# Designing a minibinder against an Acer PRORP domain-containing protein

The target was the pentacotripeptide-repeat region of a PRORP domain-containing protein from Acer.

Target sequence: MTEKGLIPETNSYTSLIAGFSRIGEMKKAWKLFNEMQWRGCSPNAVTYTCVIDGFCKLQLMDIARSLVDEMNRNNITPDVVTYNTLMAWYQRLGDFEKAHNLFIEMKKSGILPDDIICRTLGLHAGENN

Starting binder: PNKKEREKLLTIRKEIFRAAAIAYFPEHPELKEAIEALDEAHKAMAAKPLEDAVDKILDIILQ

In silico complex, binder last:
């Protein structure tokens, strides 16, 4: 049985990263995330989500967006919470183009945006459920 | 990781944190030295100095 991606070090890193991200220690979470990649331990969906969520909460949106792009490039789909968080913060910052592009990306991935986000984006056309 | 993968990772990390540092630069002018260190580390493809520059950027932005 091929166990690529079942390396115990990946699960250990992810647990620590999740813990640090949850308590807002994003410098420590980032150091571990970077270290695991240098050691050849590939981050999984949970790993990326923990780091992305932590940076979004700190309003470091360029970092969070770049990590979402990396996640998608590696064929790991971000969850609905990650997309909604990014869209909400882009709206607050007035970057409606980025928020709209995320909305389109989310729909193409089969993830349904919530009703509040649709109203905030002013989407009255093209939102057939 | 092989040499190409290492250089790609360094480039991605430089791009991510350089953009973040520029966005925060008006509020934190002390980021200038960290941005310069990041650029120099990337030019040399030196992993440890690049990680140190990223660490400094995060220290400033997260204070």
């Amino acid at each position: 049985m091929t166990e690529k991606g079942l390396i115990p070090e990946t699960n250990s890193y992810t647990s620590l990263i999740a813990g640090f991200s949850r308590i807002g220690e994003m410098k420590k979470a980032w150091k571990l995330f970077n270290e695991m990649q240098w050691r050849g331990c590939s981050p999984n969906a949970v790993t990326y989500t923990c780091v992305i969520d932590g940076f979004c909460k700190l309003q470091l949106m360029d970092i969070a967006r770049s990590l979402v792009d990396e996640m998608n490039r590696n064929n790991i789909t971000p969850d609905v919470v990650t997309y909604n968080t990014l869209m909400a913060w882009y709206q607050r910052l007035g970057d409606f183009e980025k928020a709209h592009n995320l909305f389109i990306e989310m729909k193409k991935s089969g993830i349904l945006p919530d009703d509040i986000i649709c109203r905030t984006l002013g989407l009255h056309a093209g939102e057939n459920n | 990781p092989n040499k190409k993968e290492r250089e790609k990772l360094l480039t991605i990390r430089k791009e991510i944190f350089r953009a973040a540092a520029i966005a925060y630069f008006p509020e934190h002018p002390e980021l200038k030295e960290a941005i310069e260190a990041l650029d120099e580390a990337h030019k040399a493809m030196a992993a440890k100095p690049l990680e140190d520059a990223v660490d400094k950027i995060l220290d400033i932005i997260l204070q």

Every structure and outcome here came from computation, and nothing was measured at the bench.

## 1. Arg13Leu and Phe17Leu

The first design made two changes in binder helix 1, Arg13Leu and Phe17Leu. Arg13 had lain against the target's Trp30, hydrogen bonded to Asn34 and Gln37, and formed a salt bridge with Glu70, while Phe17 had touched target Trp30 and Ile63.

The pair was predicted to be very harmful, and the binder could no longer be placed with confidence. Losing a polar network and an aromatic ring together may have been too much, though neither change could be blamed alone.

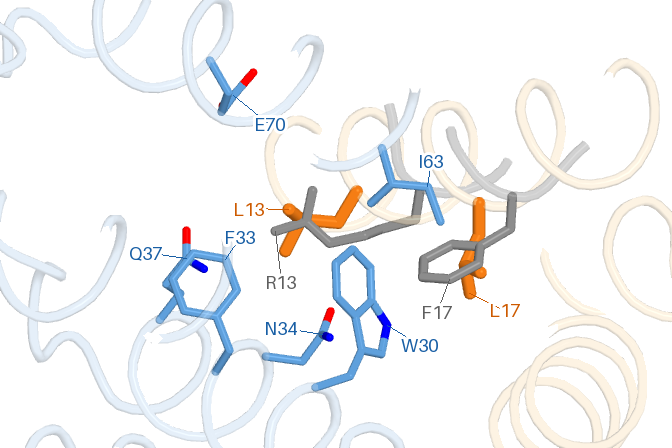
Arg13Leu and Phe17Leu, with old side chains in gray, new ones in orange, and target residues including Trp30, Asn34, Gln37, Ile63 and Glu70 in blue. Throughout, dashed lines are the polar contacts of just the one model drawn; some don't hold up in repeat predictions, and the text doesn't count them.

## 2. Ile16Gln

Ile16Gln put an amide on helix 1, where isoleucine had rested against target Ser66. The change was predicted to be harmless but offered no advantage, so the starting design remained the incumbent.

Gln16 stayed against Ser66 and hydrogen bonded to it, while binder Leu58 picked up target Lys27. The new bond perhaps only repaid the cost of taking the amide out of water.

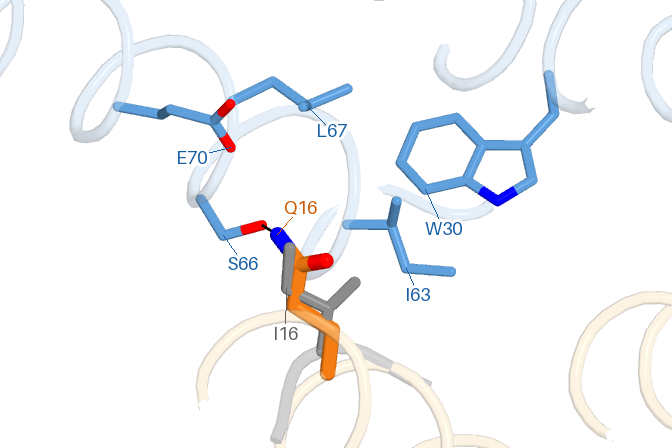
Ile16Gln beside target Ile63, Ser66, Leu67 and Glu70.

## 3. Leu9Ala and Phe17Glu

Leu9Ala shortened a helix 1 side chain that had touched target Gln37 and Trp38, and Phe17Glu put an acid where the ring had met target Trp30 and Ile63. By the model, this design was far less likely to bind.

No reliable pose emerged. Both changes removed nonpolar surface next to a tryptophan, and either could have accounted for the loss.

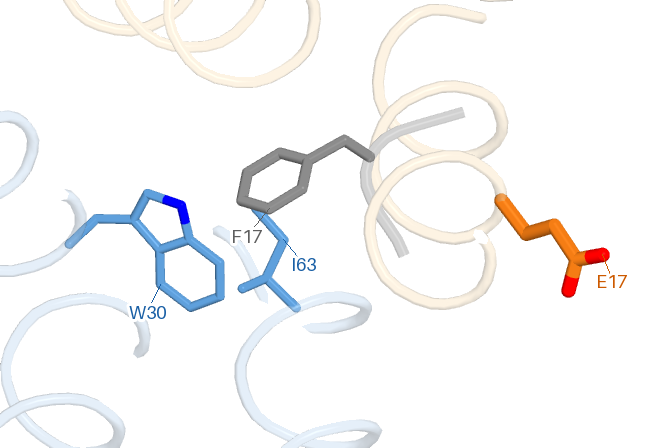
Phe17Glu laid onto the earlier design's pose, with target Trp30 and Ile63.

## 4. Arg13Tyr

Arg13Tyr replaced the arginine that had reached target Trp30, Asn34, Gln37 and Glu70. Predicted binding stayed about the same, and the change was not kept.

Tyr13 lay against Trp30 and Asn34 and hydrogen bonded to Gln37, and binder Leu58 again gained target Lys27. The Glu70 salt bridge was gone, which suggested that charge was dispensable here if the side chain still offered packing and a hydrogen bond.

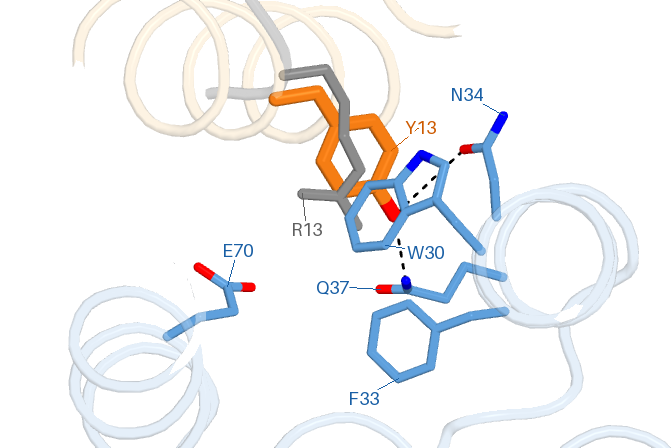
Arg13Tyr among target Trp30, Phe33, Asn34, Gln37 and Glu70.

## 5. Ile61Leu

Near the end of binder helix 3, Ile61Leu moved the branch point of a side chain that had leaned on target Leu60. The modelled interface improved, and this design became the incumbent.

Leu61 touched the same partner, so the contacts did not explain the gain. Leucine generally suits a helix better than beta-branched isoleucine, and it may also have fitted Leu60 more comfortably.

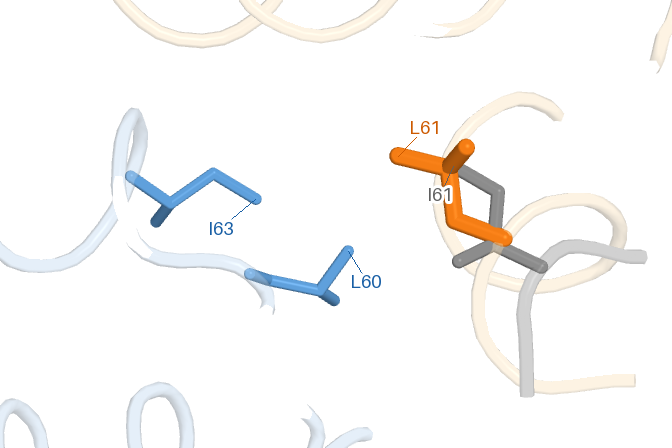
Ile61Leu next to target Leu60 and Ile63.

## 6. Arg13Ala and Leu58Lys

This design combined Arg13Ala with Leu58Lys in helix 3. In the incumbent, Arg13 had touched target Trp30 and hydrogen bonded to Asn34 and Gln37, and binder Leu58 had sat against target Trp30 and Phe55.

Together the changes were expected to hurt badly, and the binder's placement became uncertain. Alanine could not supply those hydrogen bonds, and lysine brought a charge to a hydrophobic patch, so both were plausible causes.

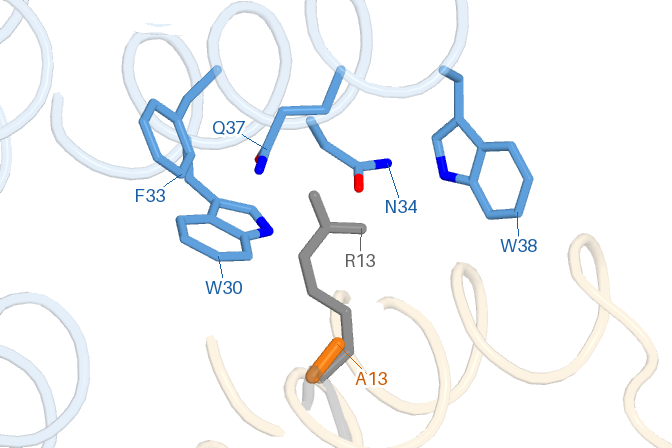
Arg13Ala overlaid on the earlier design's pose, near target Trp30, Asn34 and Gln37.

## 7. Leu62Ile

Leu62Ile altered a helix 3 residue that had contacted the target's Lys27, Leu58 and Leu60. The design was predicted to bind about as well as the incumbent, which stayed in place.

Ile62 kept target Leu58 and met Met26 in place of its other partners, while binder Asp55 stopped packing against Lys27. This looked like a roughly even exchange of nonpolar contacts.

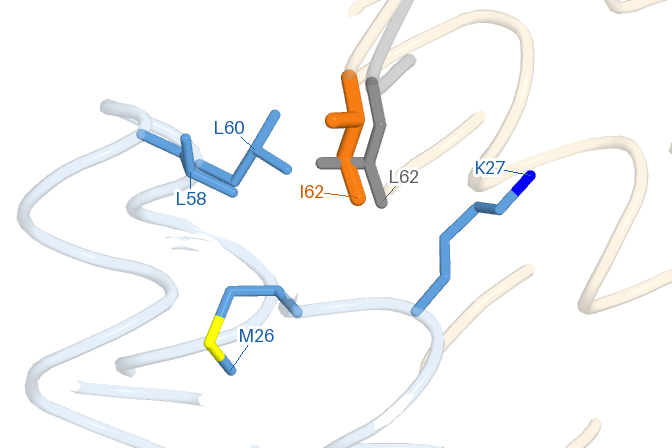
Leu62Ile with target Met26, Lys27, Leu58 and Leu60.

## 8. Arg13Met and Phe17Val

Arg13Met and Phe17Val came together. Both old residues had touched target Trp30, with the arginine also bonding to Asn34 and Gln37 and the phenylalanine reaching Ile63. The modelled interface deteriorated sharply.

Met13 lay against target Asn34 and Trp38 without hydrogen bonding, and Val17 kept Trp30 but fell short of Ile63. Binder Ile16 gained Trp30, while binder Leu58 lost target Phe55. The missing polar bonds, the smaller residue at 17, or both may have been responsible.

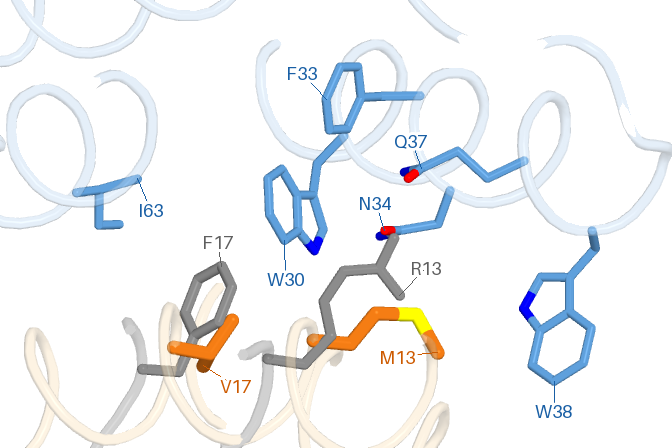
Arg13Met and Phe17Val facing target Trp30, Asn34, Gln37, Trp38 and Ile63.

## 9. Pro1Asn and Leu62Lys

Pro1Asn changed the binder's N-terminal loop, where proline had rested on target Trp38, and Leu62Lys replaced the leucine beside target Lys27, Leu58 and Leu60. The result was predicted to bind much worse.

Asn1 found no lasting partner, and Lys62 retained only target Leu58. Binder Ala47 lost Trp38, and the binder's own Leu58 left Trp30 and Phe55 for Lys27. Such scattered losses suggested that helix 3 had shifted, though either change could have caused it.

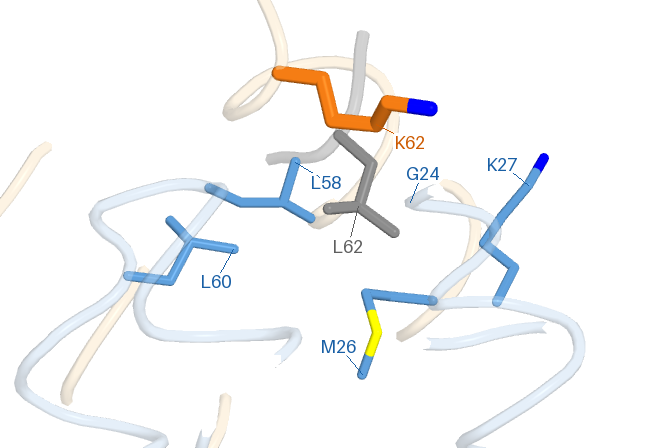
Leu62Lys near target Met26, Lys27, Leu58 and Leu60.

## 10. Leu9Glu

Leu9Glu introduced a carboxylate where leucine had lain against target Gln37 and Trp38. This single change was predicted to be severely harmful.

The model gave no trustworthy arrangement of the complex. Leucine had probably helped cover the Trp38 ring, a job poorly suited to a charged group that prefers to stay hydrated.

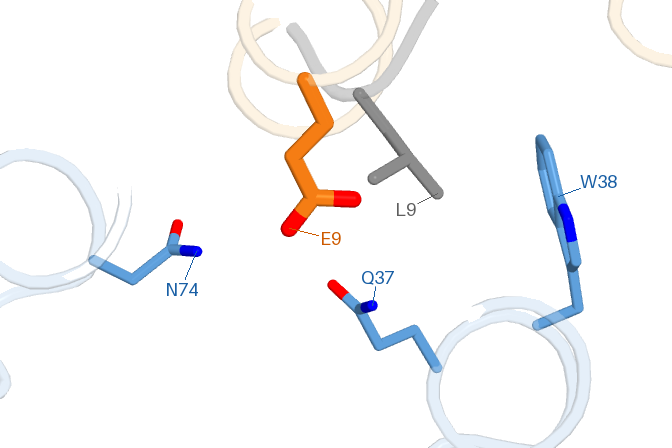
Leu9Glu beside target Gln37, Trp38 and Asn74.

## 11. Tyr24Arg and Leu62Ile

Tyr24Arg in helix 1 was paired with Leu62Ile. The tyrosine had touched target Leu60 and hydrogen bonded to the Gln59 backbone, and the leucine had met target Lys27, Leu58 and Leu60. This design was predicted to bind better, and both changes joined Leu61 in the incumbent.

Arg24 formed a salt bridge with target Asp62, Ile62 touched only target Leu58, and binder Asp55 lost its packing against Lys27. Because Leu62Ile alone had been neutral on the same background, the gain most likely came from Arg24 and its charge pairing.

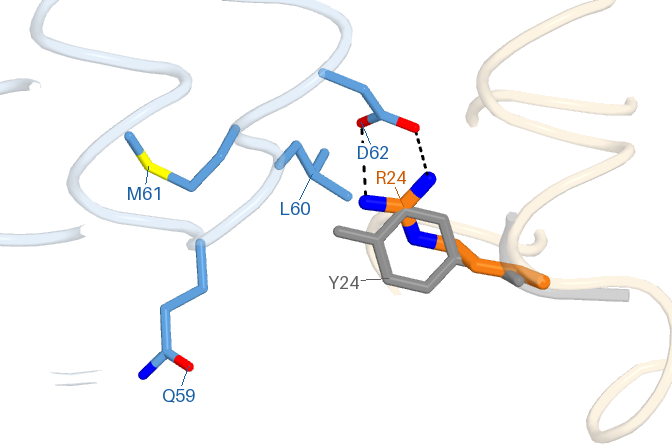
Tyr24Arg alongside target Gln59, Leu60, Met61 and Asp62.

## 12. Leu10Phe and Phe17Asn

Leu10Phe enlarged a helix 1 residue that had touched target Trp38, while Phe17Asn placed a small amide at the contact with target Trp30 and Ile63. Binding became far less likely, by the model.

There was no dependable pose to inspect. Every design lacking Phe17 had fared badly, which pointed toward that ring, but each carried another change, and here Phe10 might have crowded Trp38.

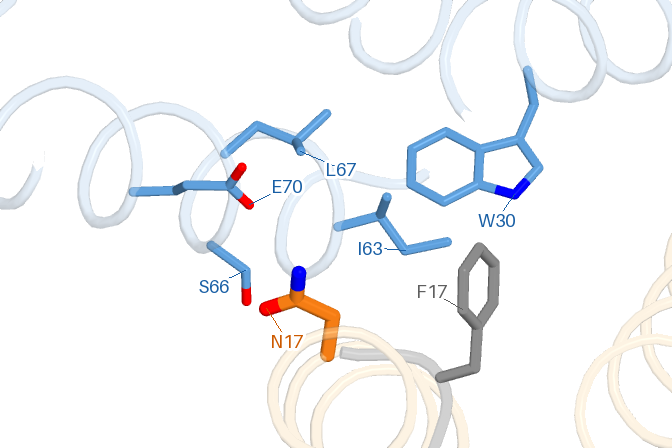
Phe17Asn set onto the earlier design's pose, with target Trp30, Ile63, Ser66 and Leu67.

## 13. Leu58Tyr

Leu58Tyr put a phenol ring where the binder's leucine had nestled against target Trp30 and Phe55. The change was expected to hurt a great deal.

Tyr58 touched target Met26, Lys27, Phe55 and Leu58 and hydrogen bonded to the Lys27 backbone, but left Trp30. Binder Asp55 gained packing with Lys27 and a salt bridge to Lys31, whereas Arg24 traded its Asp62 salt bridge for a bond to the Gln59 backbone. The added contacts did not explain the outcome, though the bulkier ring may have pushed the binder into a poorer fit.

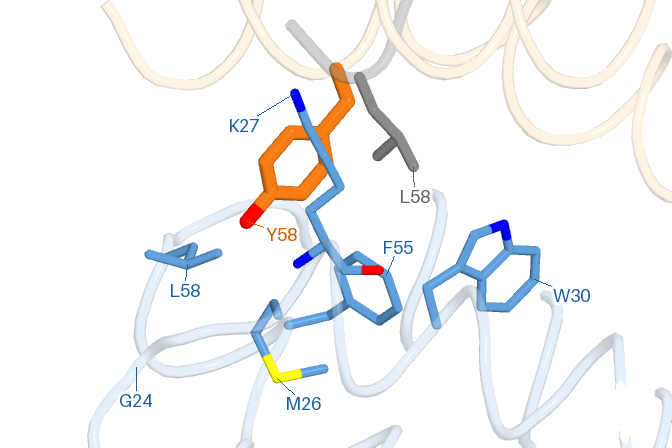
Binder Leu58Tyr amid target Met26, Lys27, Trp30, Phe55 and Leu58.

## 14. Pro1Glu and Leu10Glu

Pro1Glu and Leu10Glu made acids of two residues that had both rested on target Trp38. The combination was predicted to be very harmful, leaving the binder without a well-defined position.

As with Leu9Glu, replacing nonpolar cover around this tryptophan with charge seemed the likely problem, although the share of each change was unknown.

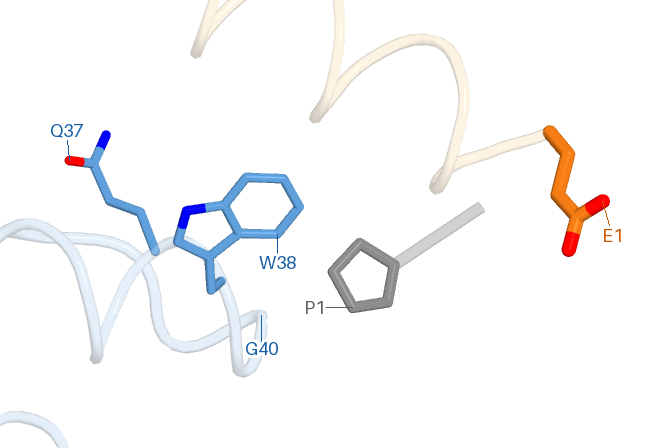
Pro1Glu mapped onto the earlier design's pose, by target Gln37, Trp38 and Gly40.

## 15. Arg13Asn and Pro49Ala

Arg13Asn shortened the residue that had lain against target Trp30 and Asn34 and hydrogen bonded to Asn34 and Gln37. Pro49Ala changed a helix 3 residue with no persistent target contact. The pair was predicted to be helpful, and both were carried into the incumbent.

Asn13 hydrogen bonded to Trp30 and Asn34 while still packing against the tryptophan. Binder Ile12 gained target Glu70, and Asp55 regained Lys27. Ala49 made no steady contact either. A compact amide may have let helix 1 sit closer, or alanine may have steadied helix 3, and no design separated these possibilities.

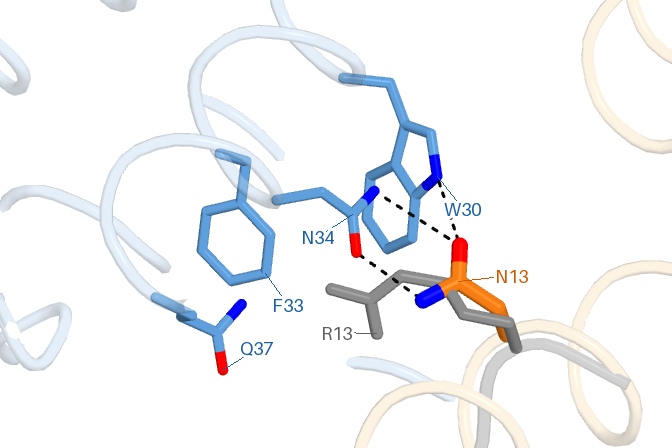
Arg13Asn with target Trp30, Phe33, Asn34 and Gln37.

## 16. Leu61Gln

Leu61Gln exchanged the leucine against target Leu60 for a polar residue of similar size. The design was predicted to bind far worse than the incumbent.

No convincing bound arrangement remained. An amide was presumably a poor substitute in a contact between two leucines.

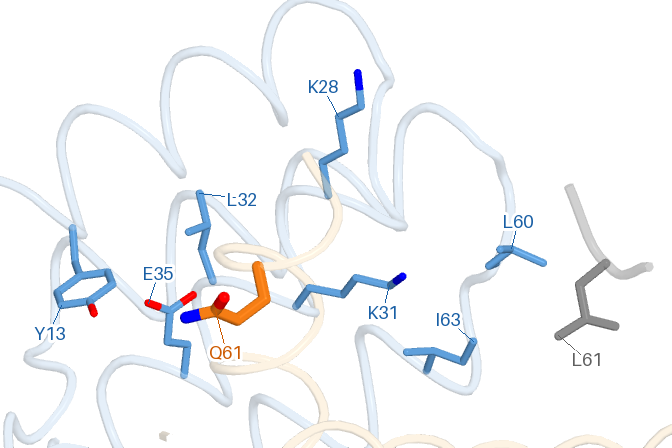
Leu61Gln superimposed on the earlier design's pose, with target residues including Leu60 and Ile63.

## 17. Leu61Gly

Leu61Gly removed that same side chain from its contact with target Leu60. By the model, the binder was much less likely to bind, and its pose was unresolved.

Glycine offered no side chain to pack and may have frayed the helix end. Since helix-friendly glutamine had also done badly, lost hydrophobic contact was the simplest shared explanation.

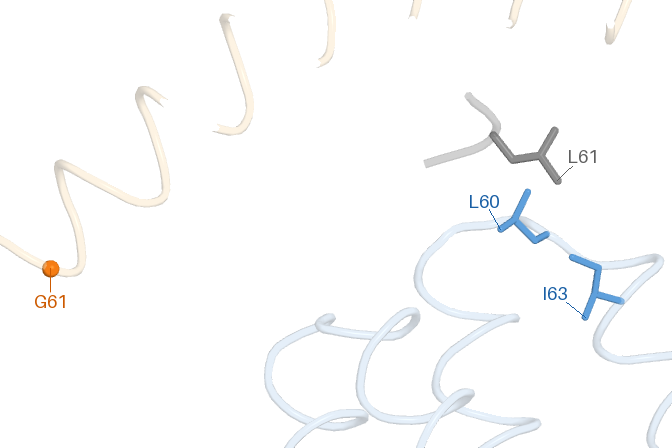
Leu61Gly placed on the earlier design's pose, beside target Leu60 and Ile63.

## What this target wants from a binder

Design 15 was the best overall, carrying Arg13Asn, Tyr24Arg, Pro49Ala, Ile61Leu and Leu62Ile. It was predicted to bind far better than the starting design, with a confidently modelled interface.

Final binder: PNKKEREKLLTINKEIFRAAAIARFPEHPELKEAIEALDEAHKAMAAKALEDAVDKILDILIQ

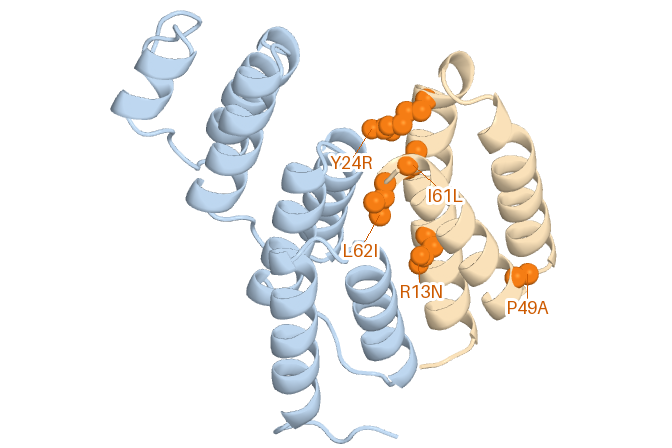
The whole final complex, with the target in pale blue, the binder in pale orange, and side chains that differ from the start as orange spheres.

The predictions favored nonpolar cover for both interface tryptophans. Binder Pro1, Arg6, Leu9, Leu10 and Ala47 surrounded target Trp38, with the clearest evidence for leucine at position 9. Binder Phe17 spanned target Trp30 and Ile63 and appeared worth keeping, although it was never changed alone.

On helix 3, they favored leucine at binder position 58, finally against target Lys27 and Phe55, and leucine at 61 against target Leu60, where it outdid isoleucine. Binder position 62 accepted either leucine or isoleucine.

Polar residues suited sites with a matching partner. Binder position 13 did well with side chains that both packed against target Trp30 and hydrogen bonded nearby, as asparagine, arginine and tyrosine did. Arginine at 24 paired with target Asp62, and position 16 tolerated glutamine.

The predictions argued directly against glutamate at binder position 9, tyrosine at 58, and glutamine or glycine at 61. Less firmly, because the changes came in pairs, they disfavored nonpolar residues at 13, replacing Phe17 or Pro1, and charges at 10, 58 or 62.